The target is a protein kinase domain-containing protein from Heterotremata, possibly a single domain of it.

Target sequence: MGLCEGALLKTLYTHEEDQLCLRALVKLCDVVRRLHACGITHGDIHAGNVMVDADEEGEMEVTLLDFGLAERHTDVARQMDDVFALVKFALRLLPETEELSGVRWALQGAANLNTVEDLLGDALSLHQAANAV

Starting binder sequence: SFNFKATLKEFKNFLKYLKGKLRKGKMSEKDIRKLVKKAGYNILMELMEKNPDEEDIEIAQELFADIFDGDEDDEMTEEALDKLIEKAEEMMQ

Predicted starting complex, target first:
Amino acid sequence: MGLCEGALLKTLYTHEEDQLCLRALVKLCDVVRRLHACGITHGDIHAGNVMVDADEEGEMEVTLLDFGLAERHTDVARQMDDVFALVKFALRLLPETEELSGVRWALQGAANLNTVEDLLGDALSLHQAANAV
Amino acid sequence: SFNFKATLKEFKNFLKYLKGKLRKGKMSEKDIRKLVKKAGYNILMELMEKNPDEEDIEIAQELFADIFDGDEDDEMTEEALDKLIEKAEEMMQ
Repeated sequence: MGLCEGALLKTLYTHEEDQLCLRALVKLCDVVRRLHACGITHGDIHAGNVMVDADEEGEMEVTLLDFGLAERHTDVARQMDDVFALVKFALRLLPETEELSGVRWALQGAANLNTVEDLLGDALSLHQAANAV
Repeated sequence: SFNFKATLKEFKNFLKYLKGKLRKGKMSEKDIRKLVKKAGYNILMELMEKNPDEEDIEIAQELFADIFDGDEDDEMTEEALDKLIEKAEEMMQ
């Protein structure tokens, strides 16, 4: 059985599931990248439109919901809108701790998904290291 | 409200994070320069918008002078980051 079965990222955040949220954000970068590679922009990325499924083995599946504003095109500007939305909501979900301050500042200037994914991966690693038991 | 001294502390920590990325070869000196320049611009704009103290504005302008005036060929070396970190610490006093 998974740690969560079809939970919204918004719910994980309000229950302070920081590690699950960080893992979901990293996976979301890959989901968005694949969406853009297919010529689709989502247009409404936020924690209420992200479904998370995680099992006890640490496998996680992330799904985007509500394509009501989605568009088919390869317009870089529309893809950048998705990237900025991802950054904006990631900054709200990140723990406000000293070890993550550098990542938070770098995210504000991130201009592509590869950079965002790399920074969020750092956030996950730093969070894990700070909270190792 | 905007607290300039606290913001400088966070900026310093951000520079230290970027220095680590540079040392590991995970980010180019050009990309680091872009991020540092963006951060400097954001600090100055937020200071001017929310808490425009003449002394703090002069400090921010002095701190970021080399960043804003740099040639696009001027890369943010580890030595440049170290100097910027030291300058930020000095100005936090």

All structures and binding outcomes here come from computed predictions of the interface, not from measurements.

Step 1 introduces L35→F and I43→M in the binder's second helix, and the modelled interface improves. L35 touches only target G109, whereas F35 also reaches A106, plausibly because these small residues leave room for a ring. M43 lies against target W105, as I43 does, and binder N42 gains a hydrogen bond to target Q108. Both mutations are kept, their separate effects unknown.

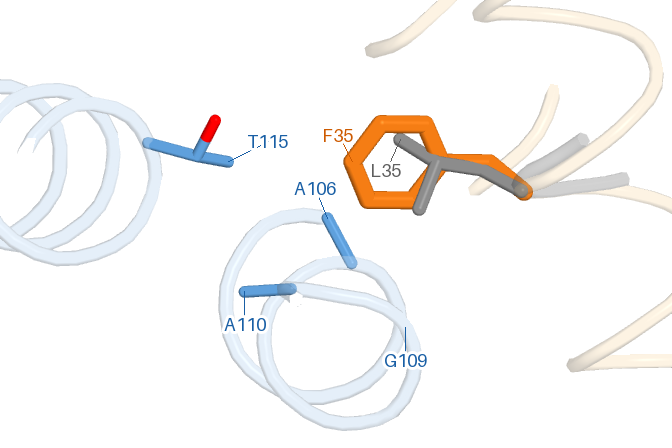
L35→F near target A106 and G109, with the old side chain gray, the new one orange and target residues blue. Only one of the repeated predictions is pictured each time, with dashes for its possible hydrogen bonds; the text goes by what most predictions agree on, which may be fewer bonds.

Step 2 combines F14→M and K38→Q, and predicted affinity falls sharply. Before mutation, F14 in the first helix rests on target W105 and A106, and K38 on Q108 and G109. The variant has no reliable pose, so its contacts cannot be read, but flexible methionine may replace a flat ring poorly beside tryptophan.

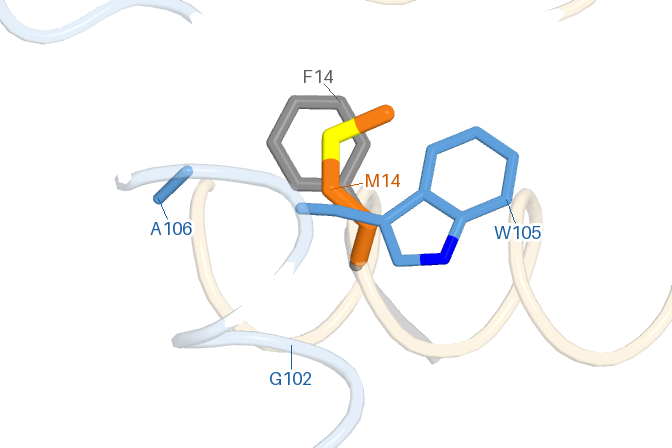
F14→M near target W105 and A106, with the variant overlaid on the earlier design's pose.

In step 3, E10→N, D31→E and F35→L together are predicted to destabilize the complex. The shorter, neutral N10 still touches target W105 but lacks the hydrogen bond that E10 makes to it. L35 gives up target A106, and binder N42 loses its bond to Q108. A new hydrogen bond from E31 to target T115 apparently does not compensate.

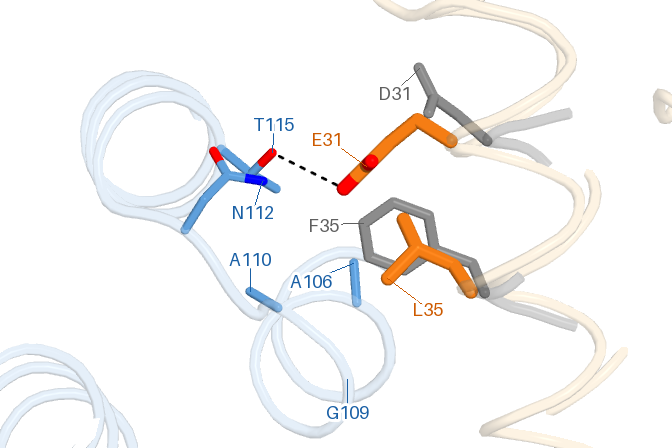
F35→L and D31→E near target A106, G109 and T115.

Step 4 pairs F35→L with M43→V and ranks worse. This time L35 retains both target A106 and G109, and V43 still meets W105, although binder Y17 loses touch with A106. With the mutated positions keeping their partners, the loss may reflect how fully the smaller side chains cover them.

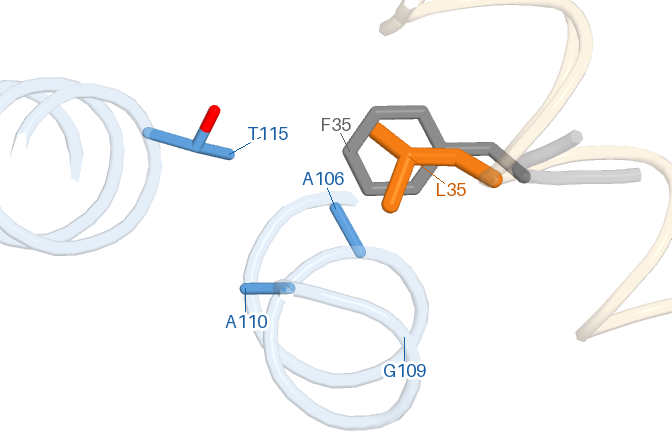
F35→L near target A106 and G109.

With M27→N and M43→V in step 5, predicted affinity is much lower. Binder loop position 27 goes from grazing target L119 to grazing D118, and V43 stays on W105. Binder Y17 again loses A106, while F14 gains target G102 and K26 forms salt bridges with D118 and D122. These contacts do not account for so large a drop.

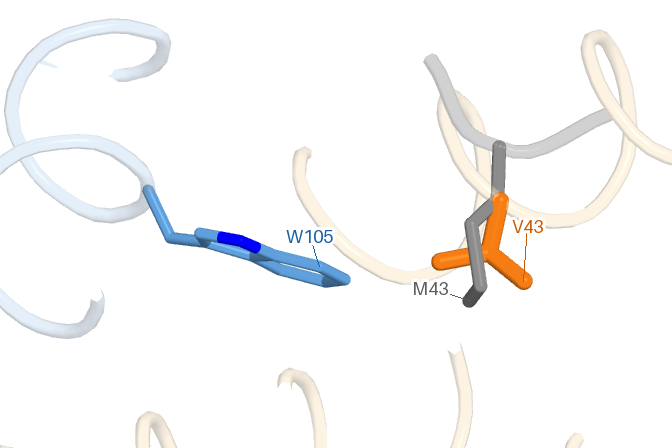
M43→V beside target W105.

Step 6 tries F35→L with A39→R, and the modelled interface deteriorates. A39 simply rests against target W105; arginine keeps that contact, extends to Q108, and hydrogen-bonds to both Q108 and the W105 backbone. However, L35 loses target A106 and binder N42 loses its own bond to Q108. Arginine may merely displace an existing partner, though its effect is confounded with losing the ring.

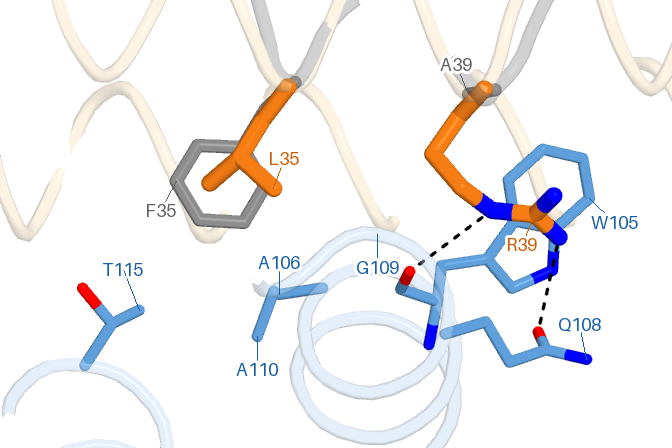
F35→L and A39→R near target W105, A106, Q108 and G109.

Step 7 makes K9→R, D31→E and A88→V, and predicted affinity rises. R9 preserves the lysine's salt bridge to target E98, while positions 31 and 88 have no lasting target contact before or after. Binder N13 gains a hydrogen bond to E98, and F35 now reaches target A110. Arginine's broader charged group may help organize the contacts around E98, but no mutation is isolated. All three are carried forward.

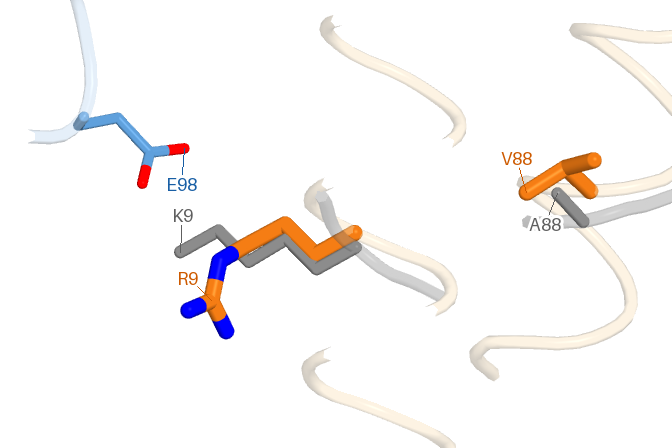
K9→R and A88→V, with target E98 drawn.

In step 8, the combination of T7→L, K21→Q and N42→Q ranks far worse than the best design so far. In that design, T7 touches target W105, K21 forms salt bridges with D118 and D122, and N42 only brushes Q108. No dependable pose emerges for the variant. Removing the positive charge opposite the aspartates is a plausible cause, although the other mutations may contribute.

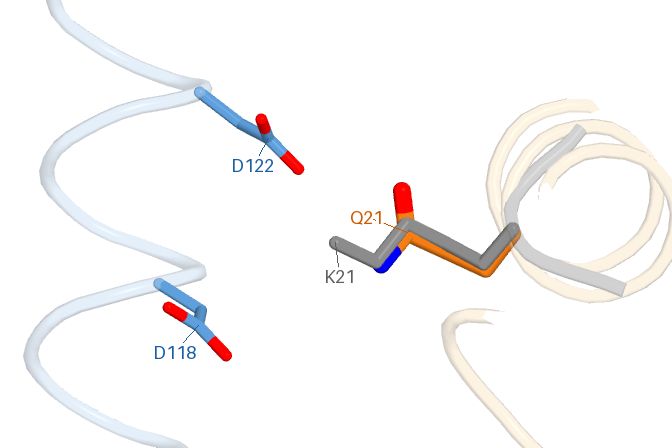
K21→Q opposite target D118 and D122.

Step 9 joins E10→N to M43→V, which is predicted to destabilize the complex greatly. E10 lies against target S101 and W105 and hydrogen-bonds to the latter, which M43 also touches. The variant's placement is uncertain, but shortening both side chains may leave the tryptophan poorly held.

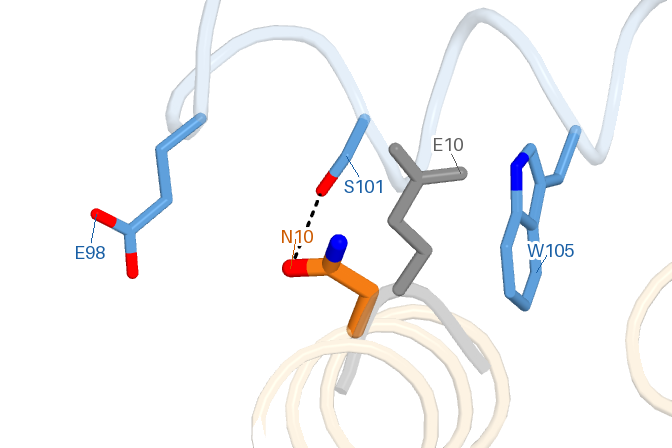
E10→N near target S101 and W105.

For Y17→W with K38→T in step 10, predicted affinity is far lower. Y17 fits among target G102, V103, A106, L119 and D122 and hydrogen-bonds to D122, while K38 touches G109. The variant cannot be placed with confidence. Tryptophan is bulkier and lacks tyrosine's hydroxyl, so it may suit this site poorly, though shortening K38 could also matter.

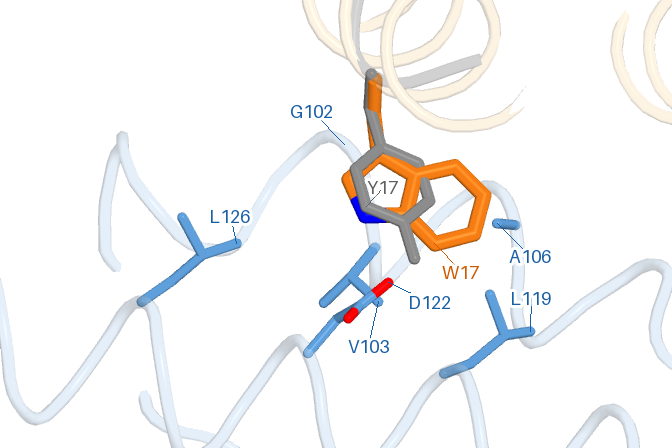
Y17→W near target G102, V103, A106, L119 and D122, with the variant overlaid on the earlier design's pose.

Step 11 brings together M43→V, I67→L and D69→A, and the modelled interface deteriorates markedly. Positions 67 and 69, in the third helix, make no persistent target contact in either form. V43 remains on target W105, binder F14 gains G102, and binder N13 loses a hydrogen bond to S101. Every variant with V43 has ranked worse, suggesting that this short, branched residue, a weaker helix former, supports W105 less well than methionine.

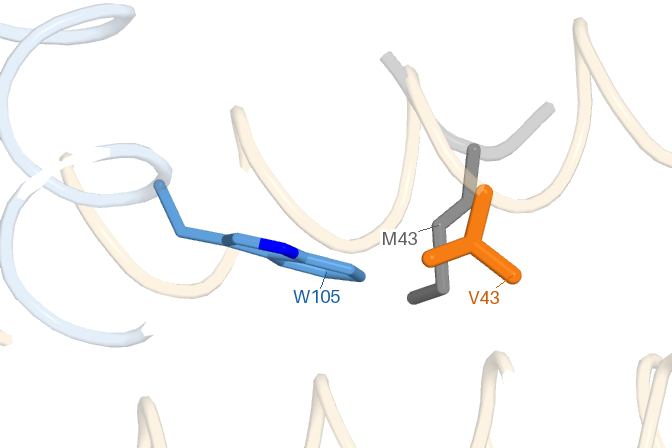
M43→V beside target W105.

In step 12, F14→M and E72→D lower predicted affinity steeply. No credible pose is found, as in step 2. Binder E72 sits in a loop without stable target contact, so the loss of the F14 ring from target W105 and A106 is the likelier explanation.

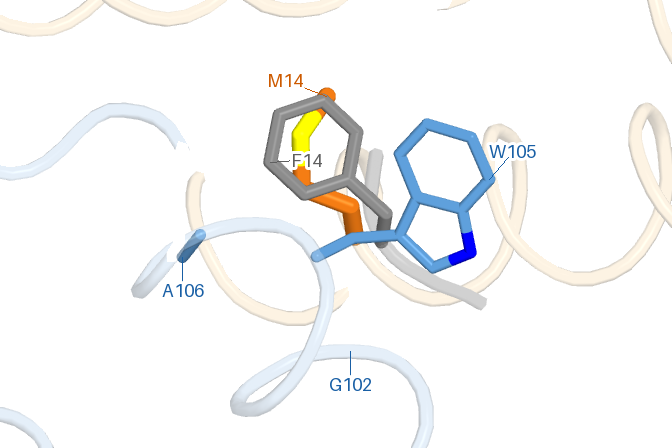
F14→M near target G102, W105 and A106.

Step 13 tests E10→N with T77→S and ranks much worse. N10 still touches target W105 but loses both the hydrogen bond to it and the contact with S101. Binder loop position 77 has no regular target contact as either residue, which points toward position 10.

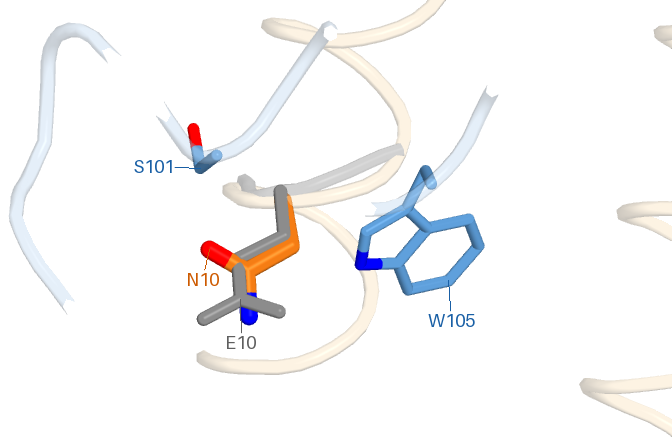
E10→N near target S101 and W105.

Step 14 couples M48→K with T77→S, and the pair is predicted to stabilize the complex. Neither position engages the target steadily before or after, so contacts do not explain the gain. Both mutations are retained. That S77 is tolerated here adds to the suspicion that E10→N causes the loss in step 13.

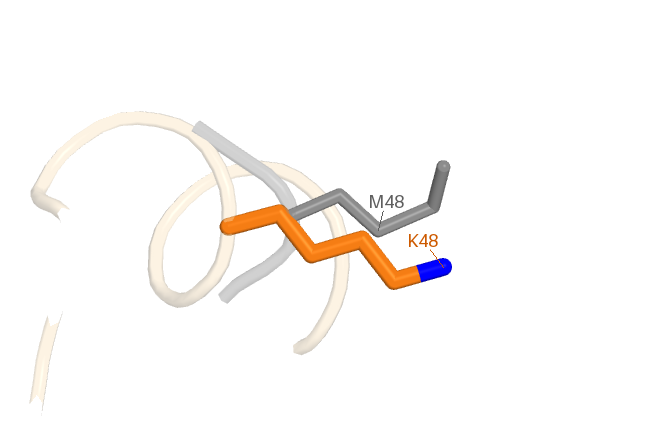
M48→K, with no target residue close enough to be drawn.

With E10→N and P52→E in step 15, predicted affinity falls a long way. N10 keeps contact with both target S101 and W105, yet again makes no hydrogen bond to W105. Loop position 52 has no consistent target contact, although replacing proline could affect the binder's fold. The missing bond is common to every N10 variant with a readable pose, and so probably matters more than the S101 contact.

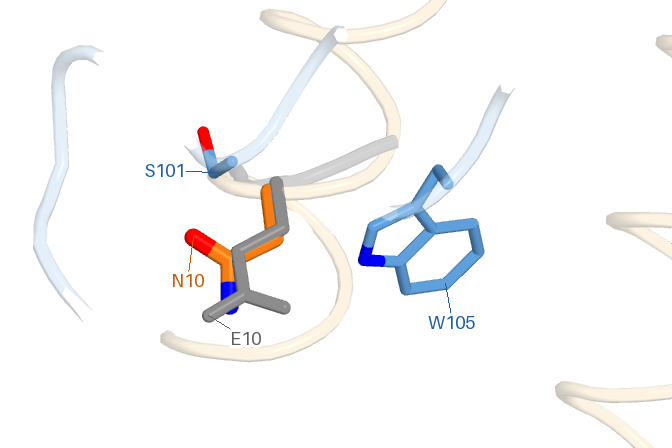
E10→N beside target S101 and W105.

Step 16 applies F14→M and E72→D to the best design so far, which now carries K48 and S77, and the variant ranks far worse. Once more there is no reliable pose. Position 72 lacks a steady target partner, so the result supports a role for the F14 ring against target W105 and A106.

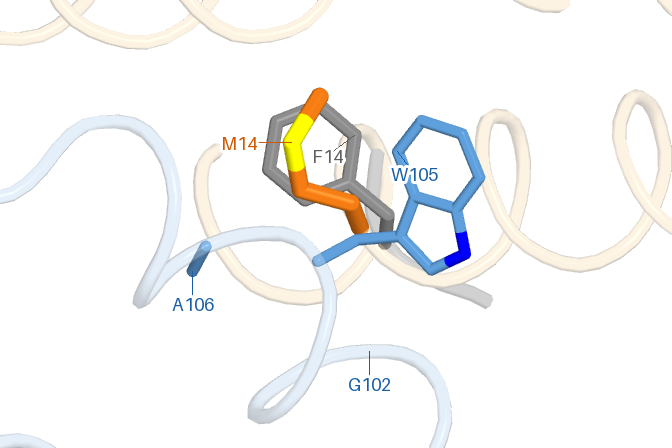
F14→M near target G102, W105 and A106.

The best design overall is that of step 14, carrying K9→R, D31→E, L35→F, I43→M, M48→K, T77→S and A88→V. Its interface is modelled with confidence, and its predicted affinity is much higher than that of the starting binder.

Final binder sequence: SFNFKATLREFKNFLKYLKGKLRKGKMSEKEIRKFVKKAGYNMLMELKEKNPDEEDIEIAQELFADIFDGDEDDEMSEEALDKLIEKVEEMMQ

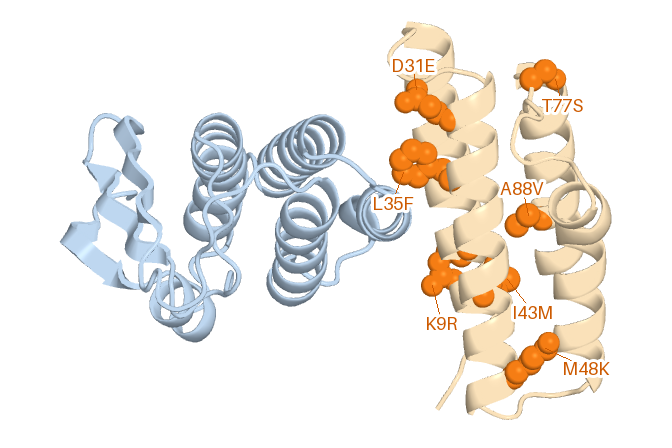
The final complex, with the target pale blue, the binder pale orange and side chains that differ from the start as orange spheres.

The predictions favor a binder that surrounds target W105, here with T7, E10, F11, F14, A39 and M43. They particularly favor a glutamate at 10 that hydrogen-bonds to the tryptophan, an aromatic ring at 14 and a long hydrophobic side chain at 43. The small target residues nearby appear to suit rings: F35 covers A106, G109 and A110, while Y17 spans G102, V103, A106 and L119 and bonds to D122. At the edges, positive binder residues meet acidic target ones, R9 with E98 and K21 with D118 and D122. Binder N13 adds hydrogen bonds to E98 and S101, and N42 to Q108.

Although every mutation is tested in combination, recurring predicted losses argue against asparagine at 10, methionine at 14, leucine at 35 and valine at 43. Single trials also caution against tryptophan at 17 or removing the charge at 21. Extra polar contacts, such as those of R39, do not guarantee higher predicted affinity when existing contacts are lost alongside them.